Scientist: A phenylalanine sits in a loop between a helix and a strand on our target, rodent aldo-keto reductase family 1 member C13-like. The binder is a 69-residue minibinder.

The target sequence is: VPKSKSLEAANLAIDAGFHHIDTAFAYQVEEEIGQAIQSKIKAGVIKREDMFITTKLWCTCFRPELVRPALERSLKNLQLDYVDLYIMHYPVPMKAGDDDFPSDNEGKLLLDSVDFCDTWEALEKCKDAGLVRSIGVSNFNHKQLERILNKPGLKY

The starting binder is: LYRRFTIPADDISDEELLRRLRRPAREGWRVSVRFEDDYPVFYFVAPDGRRLIVEFSRDGRSITIEEPQ

A model of the two together, with the target as the first chain:
Amino acid sequence: VPKSKSLEAANLAIDAGFHHIDTAFAYQVEEEIGQAIQSKIKAGVIKREDMFITTKLWCTCFRPELVRPALERSLKNLQLDYVDLYIMHYPVPMKAGDDDFPSDNEGKLLLDSVDFCDTWEALEKCKDAGLVRSIGVSNFNHKQLERILNKPGLKY
Amino acid sequence: LYRRFTIPADDISDEELLRRLRRPAREGWRVSVRFEDDYPVFYFVAPDGRRLIVEFSRDGRSITIEEPQ
Repeated sequence: VPKSKSLEAANLAIDAGFHHIDTAFAYQVEEEIGQAIQSKIKAGVIKREDMFITTKLWCTCFRPELVRPALERSLKNLQLDYVDLYIMHYPVPMKAGDDDFPSDNEGKLLLDSVDFCDTWEALEKCKDAGLVRSIGVSNFNHKQLERILNKPGLKY
Repeated sequence: LYRRFTIPADDISDEELLRRLRRPAREGWRVSVRFEDDYPVFYFVAPDGRRLIVEFSRDGRSITIEEPQ
């Protein structure tokens, strides 16, 4: 289905009065969502402060030095100065690179040894910098959540 | 419980879709769009977990709606 259908859907949701849009870098529709939001702001249908926009950090960007550039890329795609919520998409760090699903010759996913608690610290810095209002996680089980919550020096 | 039905895309206008979405929007549901096998599925999710799912067919000629009763 063409990406123009995603723009039409976003416009319809805004016109219906939805204020919370949940997207992700991996969904490949951030540009279309950004176009819809910006168009509706310019038309006076919504204000940015009335919207709650979520996007998600993709697994190939879990190395701490990659977190802020990934968020800034999503902000550019969305045409936003900040998002309301930025979350780790899965608790599965993957090899960094341009391939969103890095695989070996047998199709096996290439994982990274990054500790997602270090990823969390990088997210905290993004929040401190004003690029995101709240940070979180998705698809974590309770043991993975406990690792973050029990981390020494946890700020958020 | 949920009901699920499929209708031709030409049988439902944008205005009718807006009418069905007004209550979820007023109640503070969130919207998520995902591509599944190259076609979009829209998830409208209530704070309590109830869902309204709108799925377009691959050829764009029909819409499947799953909604709470």

How do they meet?

Colleague: That residue is target Phe18. The binder's first helix lies against it and the target helix, while its second strand pairs with the target backbone at His20 and Asp22. All structures and shifts in binding here are computed, and none is checked by experiment. Each round modifies the reference, meaning the best design so far.

Scientist: What do P24S and F44L do to the starting design?

Colleague: The predicted effect is negative. Binder Pro24, in the first helix, and Phe44, in the third strand, both touch target Phe18. The variant has no reliable pose, and the two changes can't be judged separately.

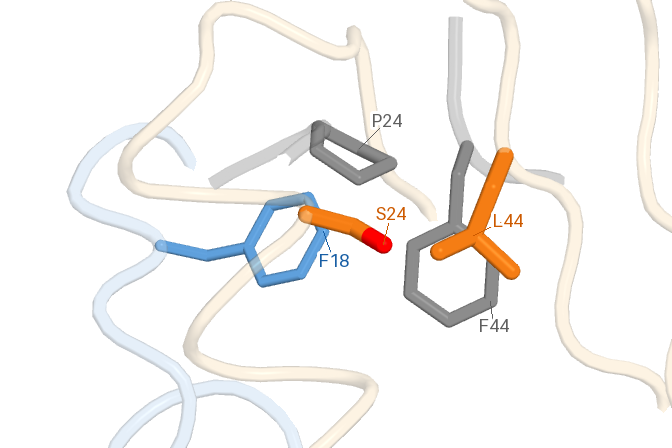
P24S and F44L near target Phe18, overlaid on the earlier pose, with old side chains gray, new ones orange and target residues blue. Throughout, dashed lines are the polar contacts of just the one model drawn; the description keeps to bonds found in a majority of the models.

Scientist: And P24A alone?

Colleague: It is expected to hurt. No dependable pose emerges, but proline may supply a local shape against target Phe18 that neither alanine nor serine reproduces.

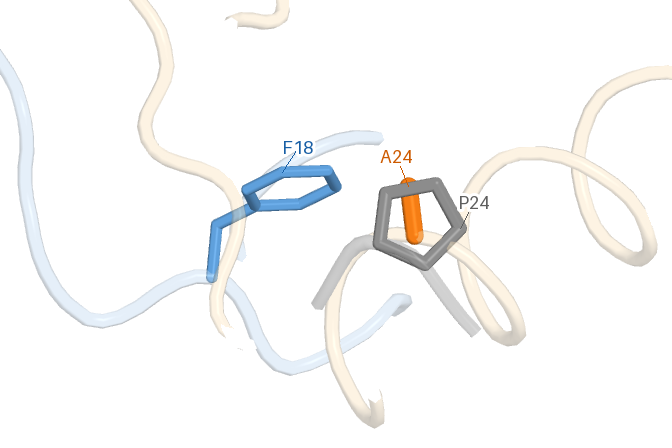
P24A beside target Phe18.

Scientist: What about A25S?

Colleague: The calculation disfavors it. Binder Ala25, on the helix, nestles against target Ala16, Gly17 and Phe18. Serine's placement is uncertain, though its hydroxyl is plausibly costly to bury in such a nonpolar spot.

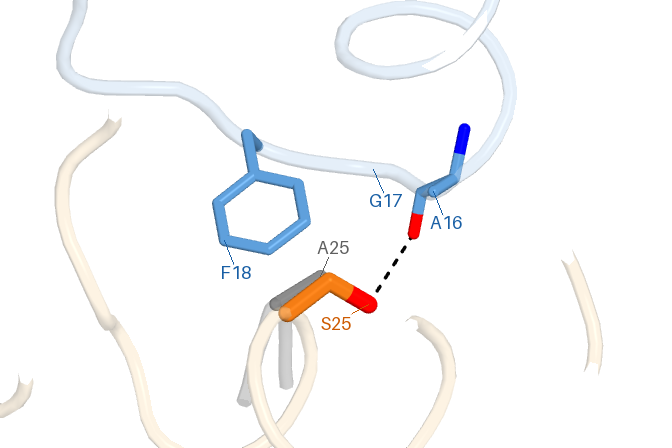
A25S with target Ala16, Gly17 and Phe18.

Scientist: How does R30V with F44Y fare?

Colleague: Its predicted effect is negative, with no trustworthy pose. Binder Arg30, on the second strand, touches target His20 and forms a salt bridge with Asp22. Valine cannot pair charges, but tyrosine's added hydroxyl near target Phe18 could also matter.

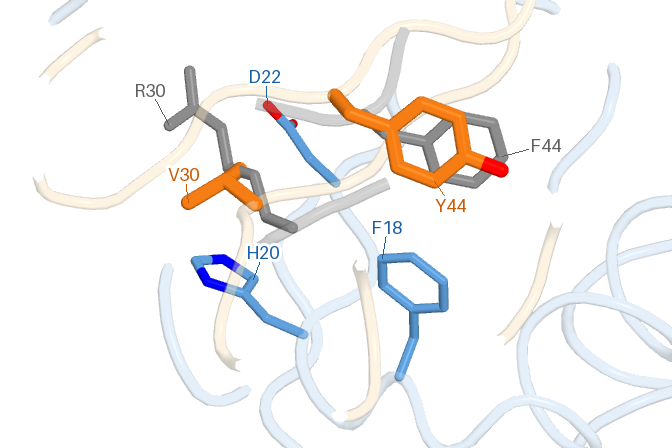
R30V and F44Y on the earlier pose, with target Phe18, His20 and Asp22.

Scientist: And L18F with F44W?

Colleague: They are strongly disfavored by the calculation. Binder Leu18 lies against target Leu12, Asp15 and Ala16, and binder Phe44 against target Phe18. Two bulkier side chains may crowd the interface, though there is no credible pose to check.

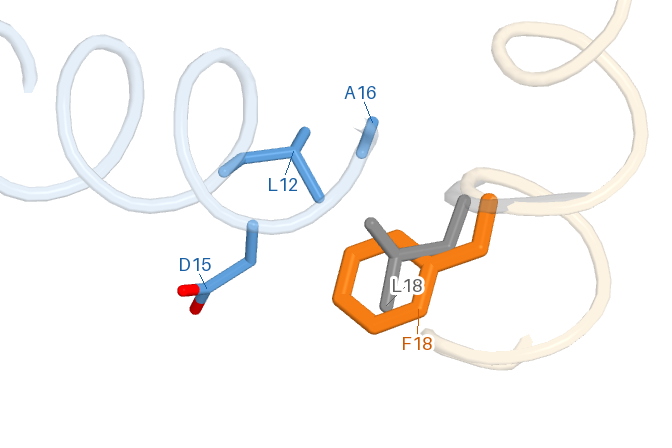
L18F with target Leu12, Asp15 and Ala16.

Scientist: What happens with V31T and R34N?

Colleague: The predicted effect is positive, and this becomes the reference. The binder shifts. Its Val31 touches target Ala13, Phe18 and Ile21 and pairs with the target strand, whereas Thr31 keeps only Phe18. Asn34 trades arginine's contact with target Tyr27 for a hydrogen bond to Asp22. Binder Arg22 and Ser32 gain hydrogen bonds to the target's Asp15 backbone and His20, respectively. These bonds may outweigh some lost helix packing, but neither change can take sole credit.

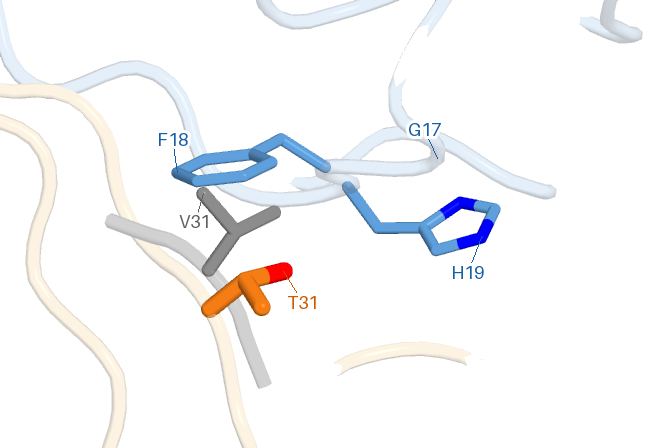
V31T with target Gly17, Phe18 and His19, the old binder overlaid on the new pose.

Scientist: From there, what about T31N and S32E?

Colleague: They are expected to hurt badly, and the pose becomes uncertain. Binder Thr31 rests on target Phe18, and binder Ser32 bonds to target His20. Glutamate might disrupt that bond while bringing negative charge near target Asp22.

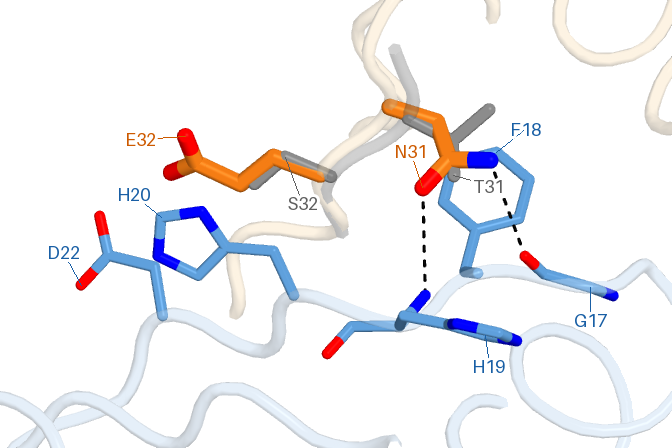
T31N and S32E with target Phe18, His20 and Asp22.

Scientist: How about L21R with F35I?

Colleague: The calculation disfavors the pair. Binder Leu21 touches target Leu12, while arginine finds no lasting partner. Binder Phe35, on the second strand, covers a largely nonpolar patch. Isoleucine retains target Ala9, Ala10, Ile21 and Ile33 but loses Val1, Ser6 and Val29, so reduced coverage may contribute.

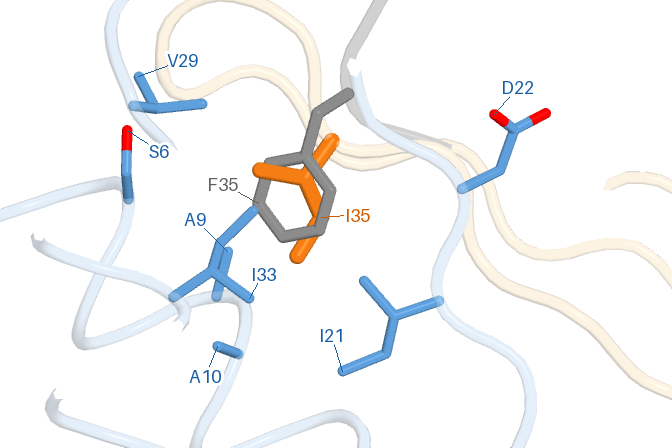
F35I among target Ser6, Ala9, Ala10, Ile21, Val29 and Ile33.

Scientist: And R22V by itself?

Colleague: It has a negative predicted effect. Binder Arg22 reaches from the helix to bond with the target's Asp15 backbone and touch Ala16. Valine meets target Phe18 instead, and its side chain cannot donate that hydrogen bond, which probably explains the cost.

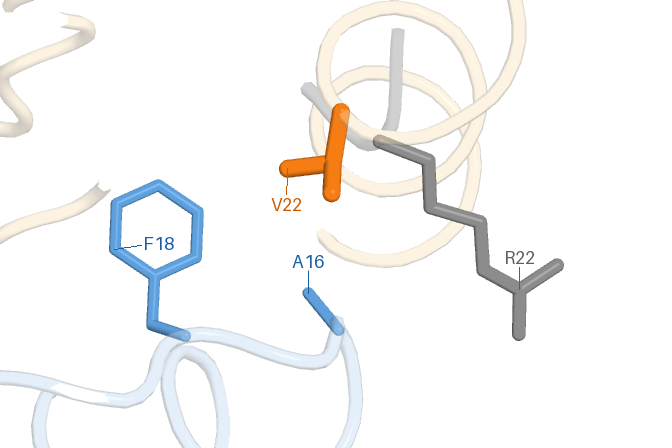
R22V with target Ala16 and Phe18, the old binder overlaid on the new pose.

Scientist: What if T31N comes with E36D?

Colleague: That is expected to hurt. The new residues still touch target Phe18 and Tyr27, respectively. The cost may be indirect, since binder Ser32 loses its bond to target His20 and binder Phe35 leaves target Val1.

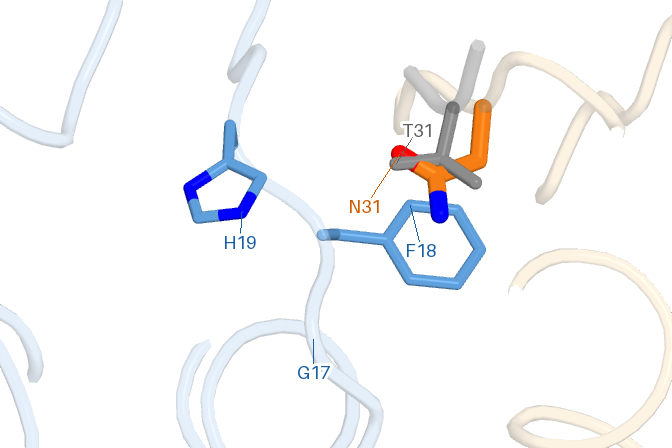
T31N beside target Gly17, Phe18 and His19.

Scientist: What does D38G do?

Colleague: It is favored by the calculation and joins the reference. In a binder loop, Asp38 only grazes target Val1 and Pro2, and glycine just brushes Val1, Ser6, Tyr27 and Val29. Binder Leu17 regains target Leu12, but binder Ser32 and Asn34 lose hydrogen bonds. The contacts don't explain the gain; perhaps glycine lets the loop turn more easily.

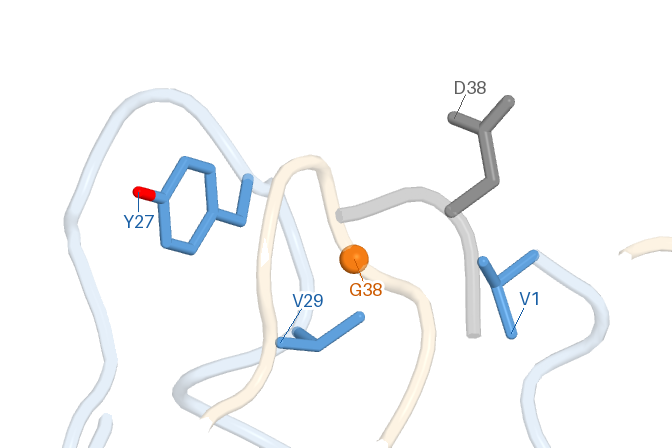
D38G with target Val1, Tyr27 and Val29, the old binder overlaid on the new pose.

Scientist: And a round with N34K and F35Q?

Colleague: The predicted effect is strongly negative, leaving no reliable pose. Binder Asn34 rests on target Asp22, and binder Phe35 on its hydrophobic patch. Polar glutamine seems a poor substitute for the ring, though lysine's share is unknown.

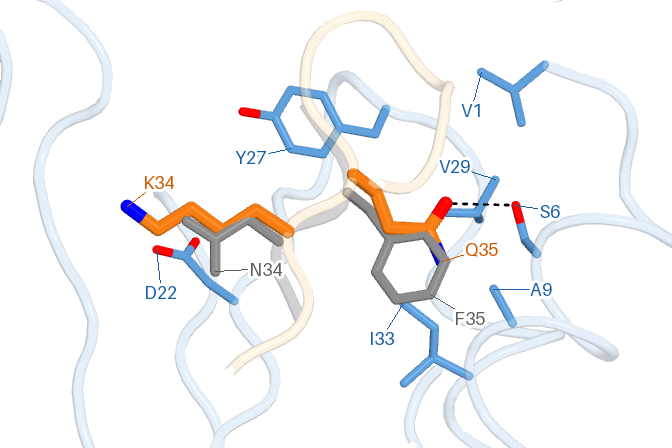
N34K and F35Q with target Ala9, Asp22, Tyr27, Val29 and Ile33.

Scientist: What about L21V with E36L?

Colleague: The calculation heavily disfavors them. Binder Leu21 contacts target Leu12, while binder Glu36 only skims target Tyr27. Valine is shorter and suits helices less well, but with the pose unresolved, the size of the drop is unexplained.

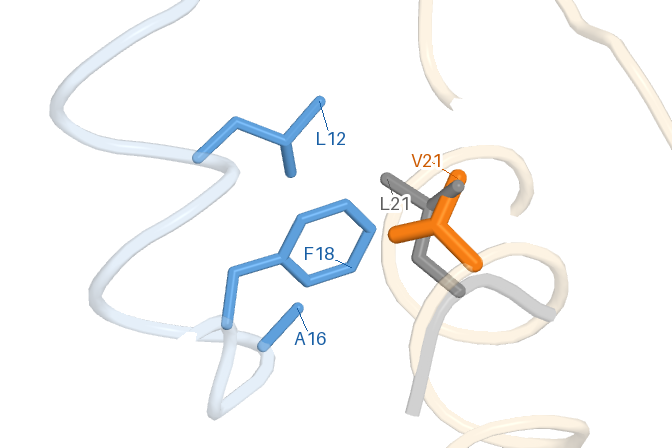
L21V near target Leu12, Ala16 and Phe18.

Scientist: How do A25E and F44R fare?

Colleague: They are expected to hurt. Binder Ala25 now just grazes target Ala16, and glutamate makes no consistent contact. Arg44 still touches target Phe18, as the ring does in the reference. Charged groups may be poorly suited to this nonpolar neighborhood.

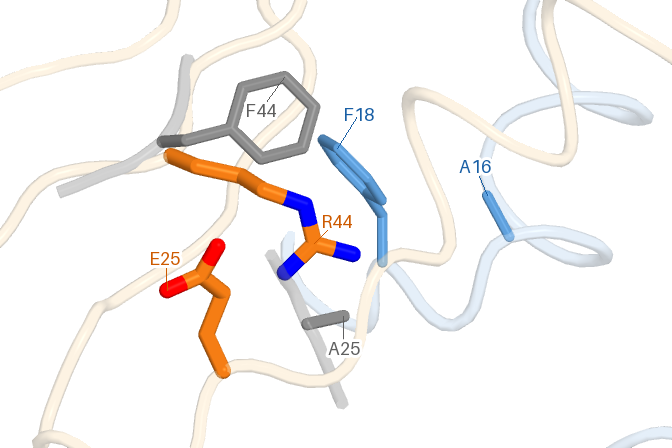
A25E and F44R with target Ala16 and Phe18.

Scientist: And L21V with V33L?

Colleague: Their predicted effect is negative. Binder position 21 moves from target Leu12 to Ala16 and Phe18. On the second strand, Leu33 keeps valine's backbone bonds to target His20 and Asp22 but exchanges Phe18 for Ala9 and Ala10, both of which binder Phe35 loses.

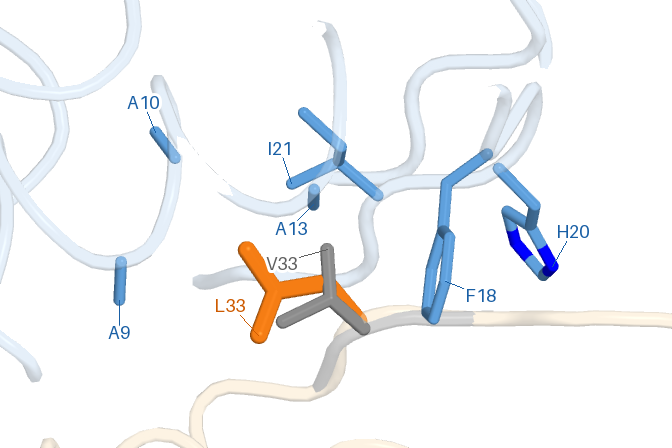
V33L among target Ala9, Ala10, Ala13, Phe18 and Ile21.

Scientist: What comes of F35M and D37I?

Colleague: The calculation disfavors them. Binder Met35 keeps target Ala9, Ala10 and Ile33 but gives up Ser6, Ile21 and Val29. Binder loop position 37 hardly meets the target either way, so the missing ring is the likelier cause.

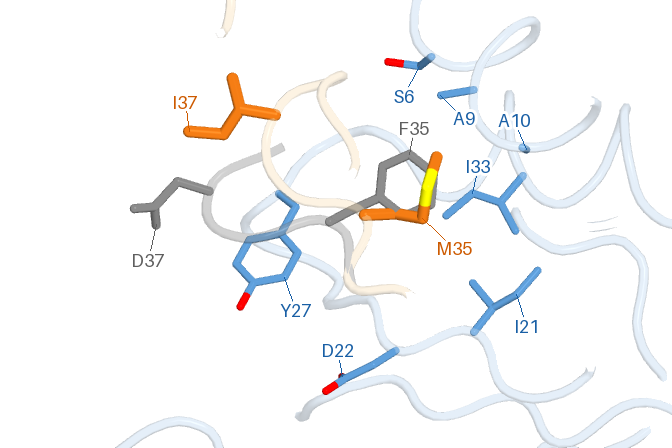
F35M and D37I with target Ser6, Ala9, Ala10, Ile21, Tyr27 and Ile33.

Scientist: Suppose V33L is paired with N34R?

Colleague: That is expected to help, and both enter the reference. Binder Leu33 keeps the strand pairing and its contacts with target Ala13 and Ile21, swapping Phe18 for Ala10. Binder Phe35 trades target Ala9 and Ala10 for Tyr27. Arg34 touches target Asp22, as asparagine does, but adds a complementary charge. Since V33L appears in both a gain and a loss, its partner probably matters.

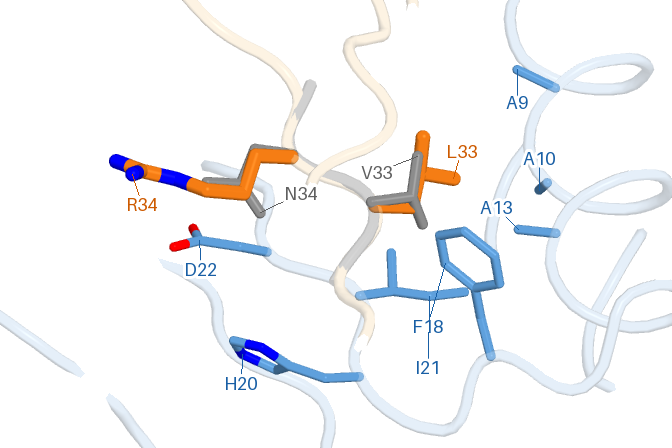
V33L and N34R with target Ala10, Ala13, Phe18, Ile21 and Asp22.

Scientist: And A25V with F44N?

Colleague: The predicted effect is positive, so both are kept. Binder Ala25 has no stable contact by now, whereas valine reaches target Gly17 and Phe18. Asn44 only brushes Phe18, where Phe44 sits against it, and binder Leu21 moves onto that target ring from Leu12. The helix may be taking over packing from the third strand, though the two changes aren't isolated.

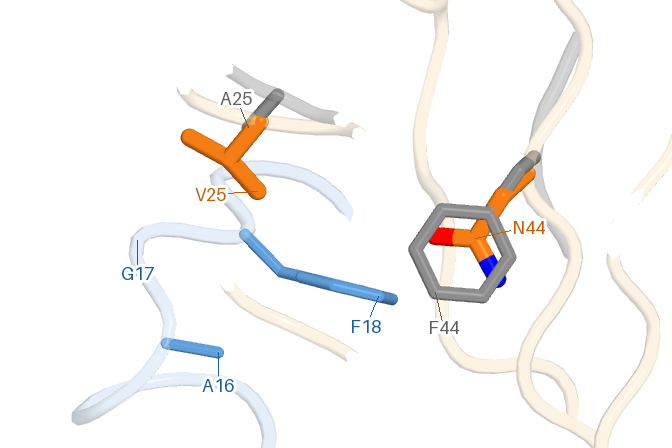
A25V and F44N with target Ala16, Gly17 and Phe18.

Scientist: Which design is best overall?

Colleague: That one, which the calculation favors by a wide margin over the start. It carries A25V, V31T, V33L, R34 restored after a spell as asparagine, D38G and F44N.

Its sequence is: LYRRFTIPADDISDEELLRRLRRPVREGWRTSLRFEDGYPVFYNVAPDGRRLIVEFSRDGRSITIEEPQ

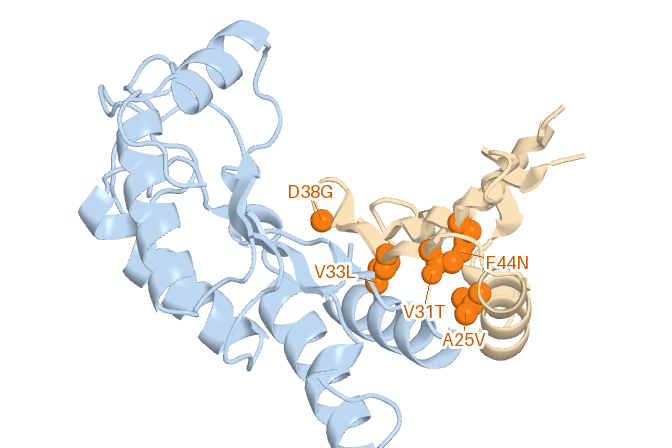
The whole final complex, with the target pale blue, the binder pale orange and side chains that differ from the start as orange spheres.

Scientist: So what does this target want from a binder?

Colleague: The predictions favor a strand that pairs with target His20 and Asp22 through the backbone of binder positions 33 and 35, with an aliphatic side chain at 33, an aromatic ring at 35 and arginine between them. Around target Phe18 they favor the binder's uncharged Leu21, Val25 and Thr31. They also favor keeping binder Leu18, Pro24 and Ser32, with Arg22 reaching the target's Asp15 backbone and glycine at binder position 38.

Variants with serine or glutamate at binder position 25, valine or arginine at 21, asparagine at 31 or no ring at 35 are disfavored, though most of that evidence comes from paired changes.